# Fitting a nanobody to the loops of a pentapeptide repeat protein

The target is a pentapeptide repeat domain protein from Acaryochloridaceae. Its binding site is a spread of loops mixing acidic side chains, glycines and a few hydrophobic residues. The binder is a 119-residue nanobody, numbered sequentially like the target rather than by an antibody scheme.

Target sequence: MRLLVYDQSRDHFALNSIHLDRGEAMMTVMNRDDFVAQYASGKRDFAGANLRGIALSEMDLSAVNFQDVYLAGADLESVDLGEANLQGSNLRGADLGGAFLQSANLKGADLRGANLMGADLREAELSDARLAAADYDRNTHFPTGFHPETAKMHLVS

Starting nanobody: QVKLQESGGGLVQPGESLTLSCAVSVRNIIGFTLGWYRQAPGKQREMVASITSDGNTNYLDSVKGRFTVSRDNTKNTVKLQMNSLKPEDTAIYYCNAARRRRGGYRDYWGQGTQVTVSS

All structures and binding effects here are computed, and none has been tested experimentally. Each trial makes substitutions in the nanobody and is compared with the parent sequence, the best design up to that point.

## The edge of CDR2

What consequence does T52N have for binding? Essentially none is predicted. Neither threonine nor asparagine makes a lasting contact with the target from this CDR2 position, so the swap probably has little to act on. The parent sequence keeps T52.

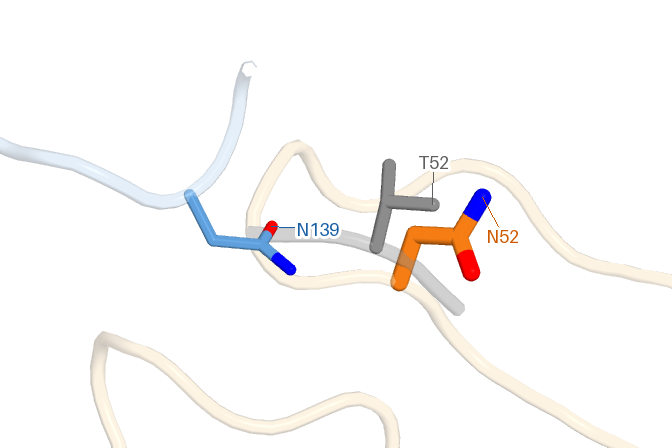
T52N near the target's N139, with the old side chain gray, the new one orange and target residues blue. Throughout, dashed lines are the polar contacts of just the one model drawn; the text counts only contacts that most of the models share.

## CDR3 and the acidic loops

Should we expect Y108Q to leave binding intact, or change it? Change it, for the worse, according to the model. Y108 in CDR3 hydrogen-bonds to the target's E58 and S78, while the glutamine variant cannot be placed reliably. Glutamine can also form hydrogen bonds, but may lack the ring's reach and rigidity. Y108 stays.

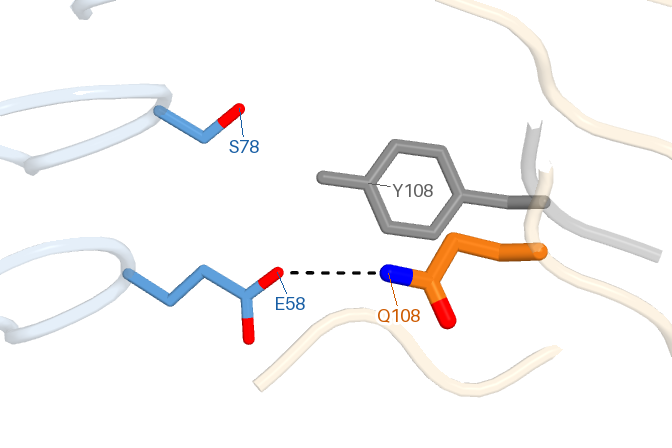
Y108Q with target residues E58 and S78.

How would binding shift if the nanobody took on R101Y? It would likely weaken a great deal. R101 in CDR3 forms a salt bridge with the target's E77, which neutral tyrosine cannot replace. The variant has no dependable binding pose and is dropped.

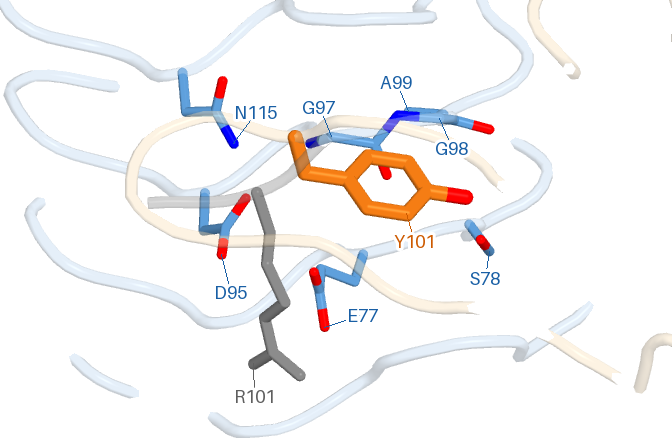
R101Y overlaid on the parent's pose, near target residues E77, D95 and N115.

Is R102Q predicted to strengthen or weaken binding? To weaken it. This CDR3 arginine hydrogen-bonds to the backbone of the target's G113 and A114, rests against N115 and pairs with D135. Shorter, uncharged glutamine probably cannot do all of that, and its pose is uncertain. R102 remains.

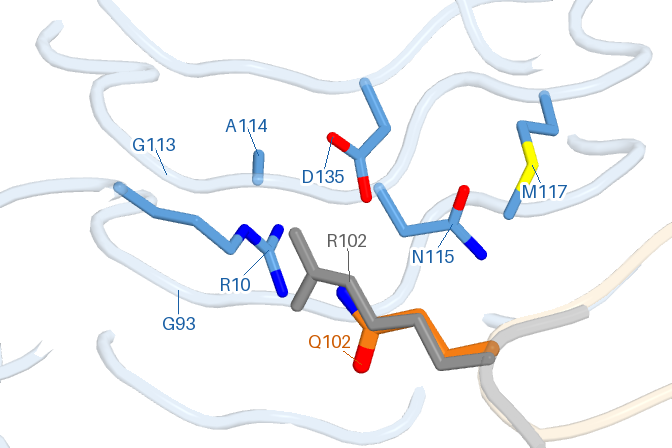
R102Q with target residues G113, A114, N115 and D135.

## CDR1 and CDR3 across the site

Is R27K positive, negative or null for affinity? Positive, most likely. In CDR1, both arginine and lysine lie against the target's D80 and F100 and form a salt bridge with D80. Each offers a hydrocarbon stem for the ring and a charged tip for the acid, so the contacts do not explain the gain. K27 enters the parent sequence.

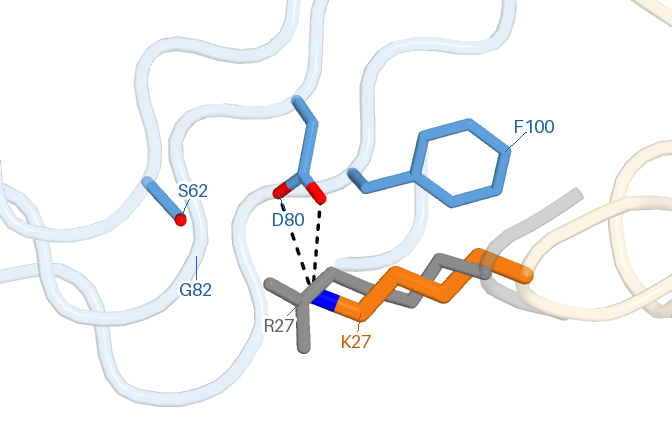
R27K with target residues D80 and F100.

What does Y108R do to binding? Predicted binding becomes weaker. In this parent, Y108 only grazes the target's E58, whereas arginine forms salt bridges with E58 and E77. But the pose shifts: the binder's R106 gains contacts with target D75 and E77, while its I30 loses its packing against D120, R122 and H141. New charge pairs apparently do not pay for the rearrangement, and Y108 is retained.

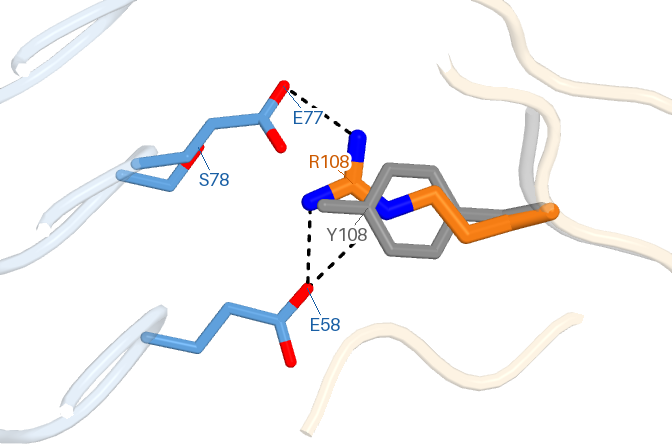
Y108R near target residues E58, E77 and S78, with the old binder overlaid on the new pose.

Should we expect I30G to change binding? Yes, and the prediction is for the better. I30 in CDR1 sits against the target's D120, R122 and H141, with a backbone hydrogen bond to H141. Glycine merely brushes N139.

The nanobody repositions, and its T33 and S53 give up hydrogen bonds around target N139 and H141. In exchange, framework residues Q1 and V2 hydrogen-bond through their backbone to target E58, with V2 also nestling against it. Removing the side chain may allow a better overall fit. G30 is carried forward.

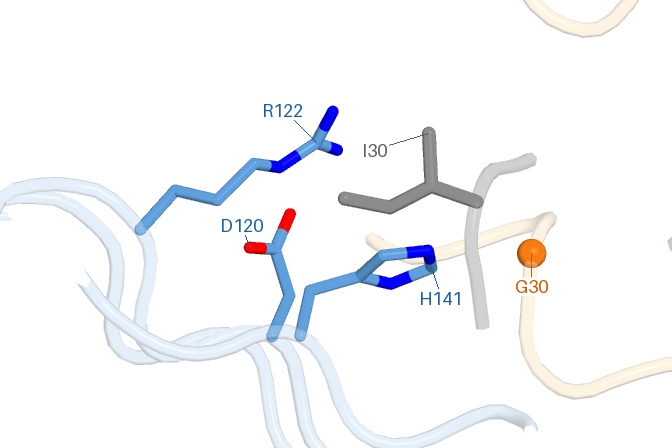
I30G with target residues D120, R122 and H141.

How would binding shift with G31E? It would likely become much weaker. G31 in CDR1 lightly touches the target's G118 and N139, and the glutamate variant finds no convincing pose. Crowding is a plausible cause, as is repulsion from the nearby target D120. The substitution is discarded.

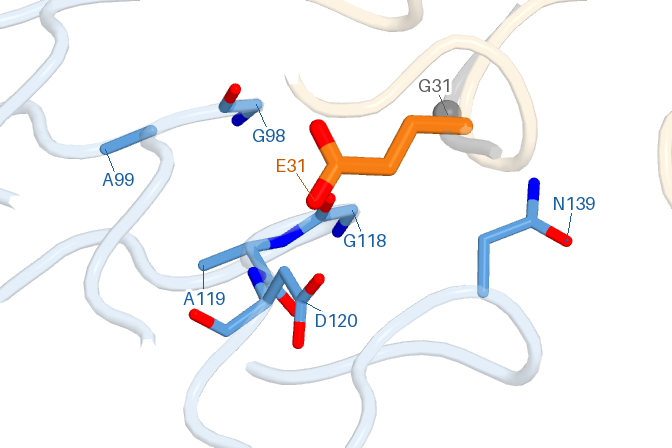
G31E overlaid on the parent's pose, near target residues G118, D120 and N139.

Is R101Y predicted to strengthen or weaken binding now that the parent carries K27 and G30? Again to weaken it sharply. R101 still pairs with the target's E77, and tyrosine again leaves the placement unresolved. The CDR1 changes do not appear to make that charge dispensable, so R101 stays.

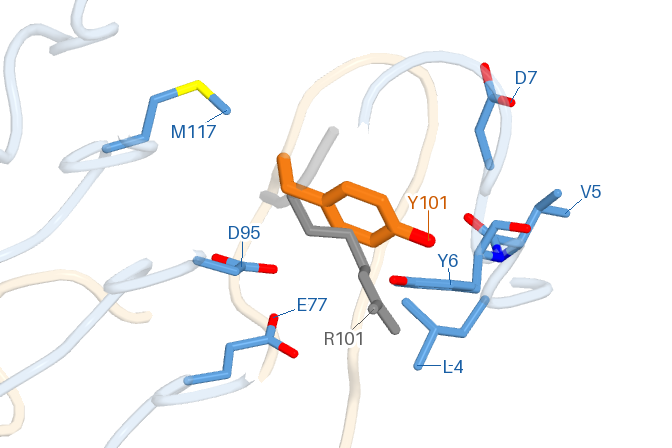
R101Y overlaid on the parent's pose, near target residues E77, D95 and M117.

How does G31A+R99L rate for affinity? Strongly positive, most likely. Alanine turns a glancing contact into packing against the target's G118, where the lack of a side chain leaves room for a methyl group. In CDR3, leucine keeps R99's packing against target E77 but gives up the salt bridge and the contact with G98.

The pose shifts too, costing the binder's K27 its salt bridge with D80 and its S53 a hydrogen bond to N139. Closer nonpolar fit may outweigh these losses, though neither substitution can be credited separately. Both join the parent sequence.

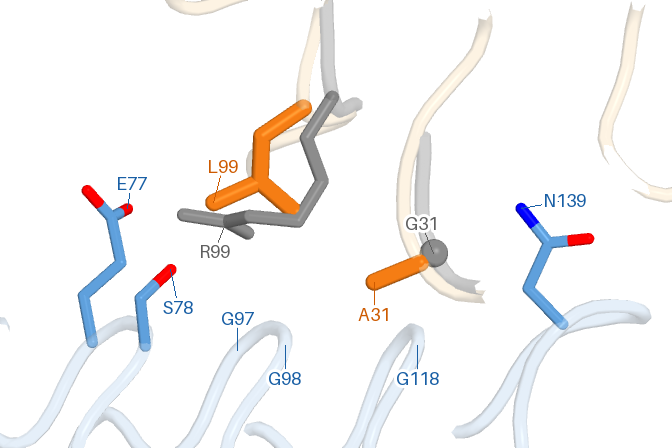
G31A+R99L with target residues E77, G98, G118 and N139.

## The contacts around E77, F100 and M117

What consequence does R101H have for binding? It is computed to become weaker. Histidine, shorter and mostly neutral, trades the salt bridge with target E77 for faint contact with E77 and M117. The binder's R106 also settles against E77 and loses its salt bridge with E58. R101 is kept.

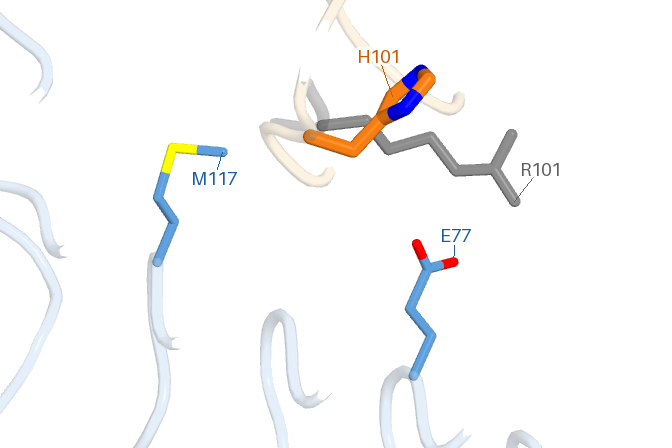
R101H with target residues E77 and M117.

Should we expect R101F to leave binding intact? No, the model has it changing greatly for the worse. Phenylalanine offers nothing to the carboxylate of target E77, and no reliable pose emerges. With tyrosine and histidine, this suggests that a ring is a poor stand-in for a long, positive side chain here. The parent is unchanged.

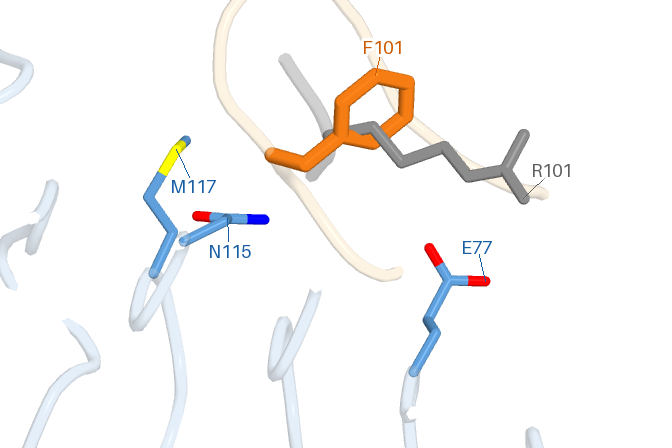
R101F overlaid on the parent's pose, near target residues E77, N115 and M117.

How would binding shift with the reversal K27R? It would probably not shift. Arginine keeps lysine's packing against the target's D80 and F100 and restores the salt bridge with D80, to no clear benefit. Lysine's earlier advantage therefore seems to depend on the rest of the design. K27 stays.

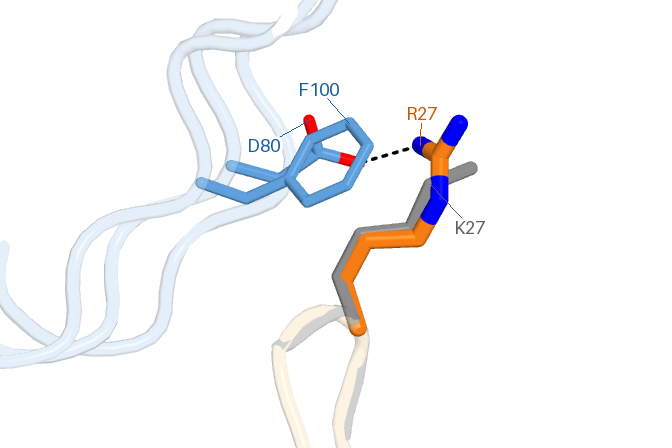
K27R with target residues D80 and F100.

Is R100L predicted to strengthen or weaken binding? To weaken it greatly. The binder's R100, in CDR3, leans on the target's M117 and hydrogen-bonds to the backbone of S157. Leucine might suit methionine, but it has no polar tip for that bond. The variant's pose is uncertain, and it is set aside.

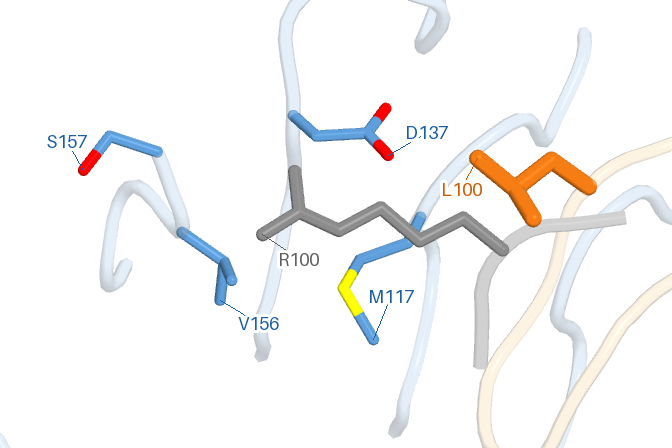
R100L with target residues M117, D137, V156 and S157.

## Positions facing the glycine-rich loops

Is A31I positive, negative or null for affinity? Strongly negative, most likely. A31 fits against the target's G118, while the isoleucine variant cannot be docked with confidence. Since glutamate also fares badly here, the space probably admits only a very small residue. A31 remains.

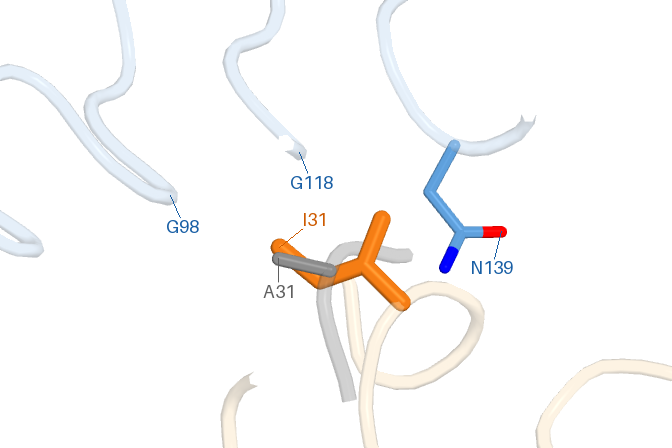
A31I with target residues G98, G118 and N139.

What does L99W+Y108W do to binding? Predicted binding becomes far weaker. In the parent, L99 rests against the target's E77, and Y108 both touches and hydrogen-bonds to E58. The double tryptophan variant has no trustworthy pose. Its bulky rings may crowd the interface, but either substitution could be responsible, and neither is kept.

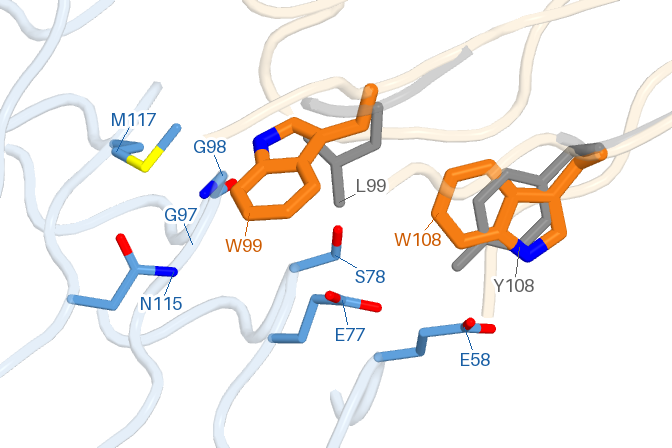
L99W+Y108W overlaid on the parent's pose, near target residues E58, E77 and S78.

Should we expect F32T+L99M to leave binding intact, or change it? Change it, much for the worse, in the model. F32 in CDR1 only skims the target's S78, L99 lies against E77, and the variant yields no settled placement. F32 might support the binder's own loops, or flexible methionine might fit less well than leucine. The trial cannot separate these possibilities, and both substitutions are dropped.

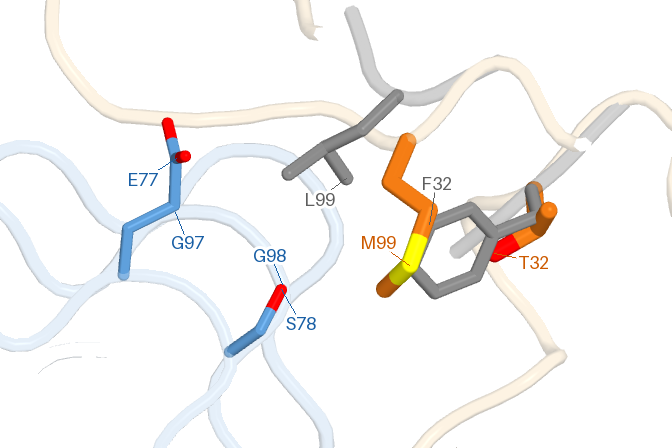
F32T+L99M overlaid on the parent's pose, near target residues E77, S78 and G98.

## What this target wants from a binder

The best design overall carries R27K+I30G+G31A+R99L. It is predicted to bind far better than the starting nanobody, with a confidently modeled interface.

Final nanobody: QVKLQESGGGLVQPGESLTLSCAVSVKNIGAFTLGWYRQAPGKQREMVASITSDGNTNYLDSVKGRFTVSRDNTKNTVKLQMNSLKPEDTAIYYCNAALRRRGGYRDYWGQGTQVTVSS

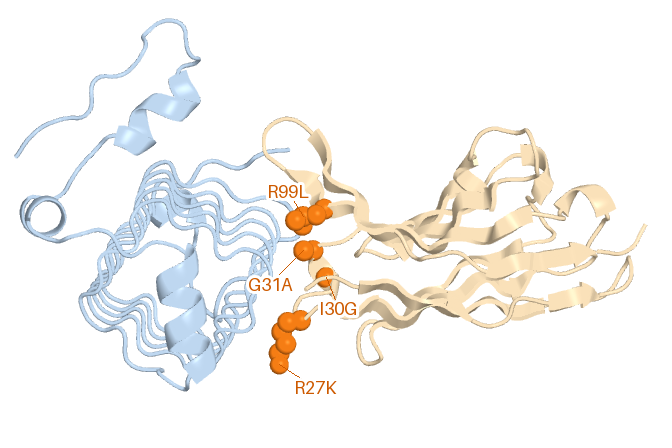
The whole final complex, with the target pale blue, the binder pale orange and side chains that differ from the start as orange spheres.

The predictions favor an arginine-rich CDR3. The binder's R100 reaches target M117 and the S157 backbone, R101 pairs with E77, and R102 joins D135 to the backbone of G113 and A114. Tyrosine is preferred at binder position 108, beside E58. Other modeled contacts go untested by substitution: the binder's R106 with E58 and E77, D54 with R138, N28 with F100 and nearby backbone, and Q1 and V2 with E58.

In CDR1, the models favor lysine or arginine at 27, against target D80 and F100, and glycine at 30. Alanine at 31 does well in combination with leucine at 99.

They disfavor large residues at 31, the neutral replacements tried at 100 to 102, and the paired changes L99W+Y108W and F32T+L99M. Extra positive charge is no guarantee either, as Y108R shows. On this acidic surface, the predictions reward well-placed arginines together with small residues where the two proteins come close.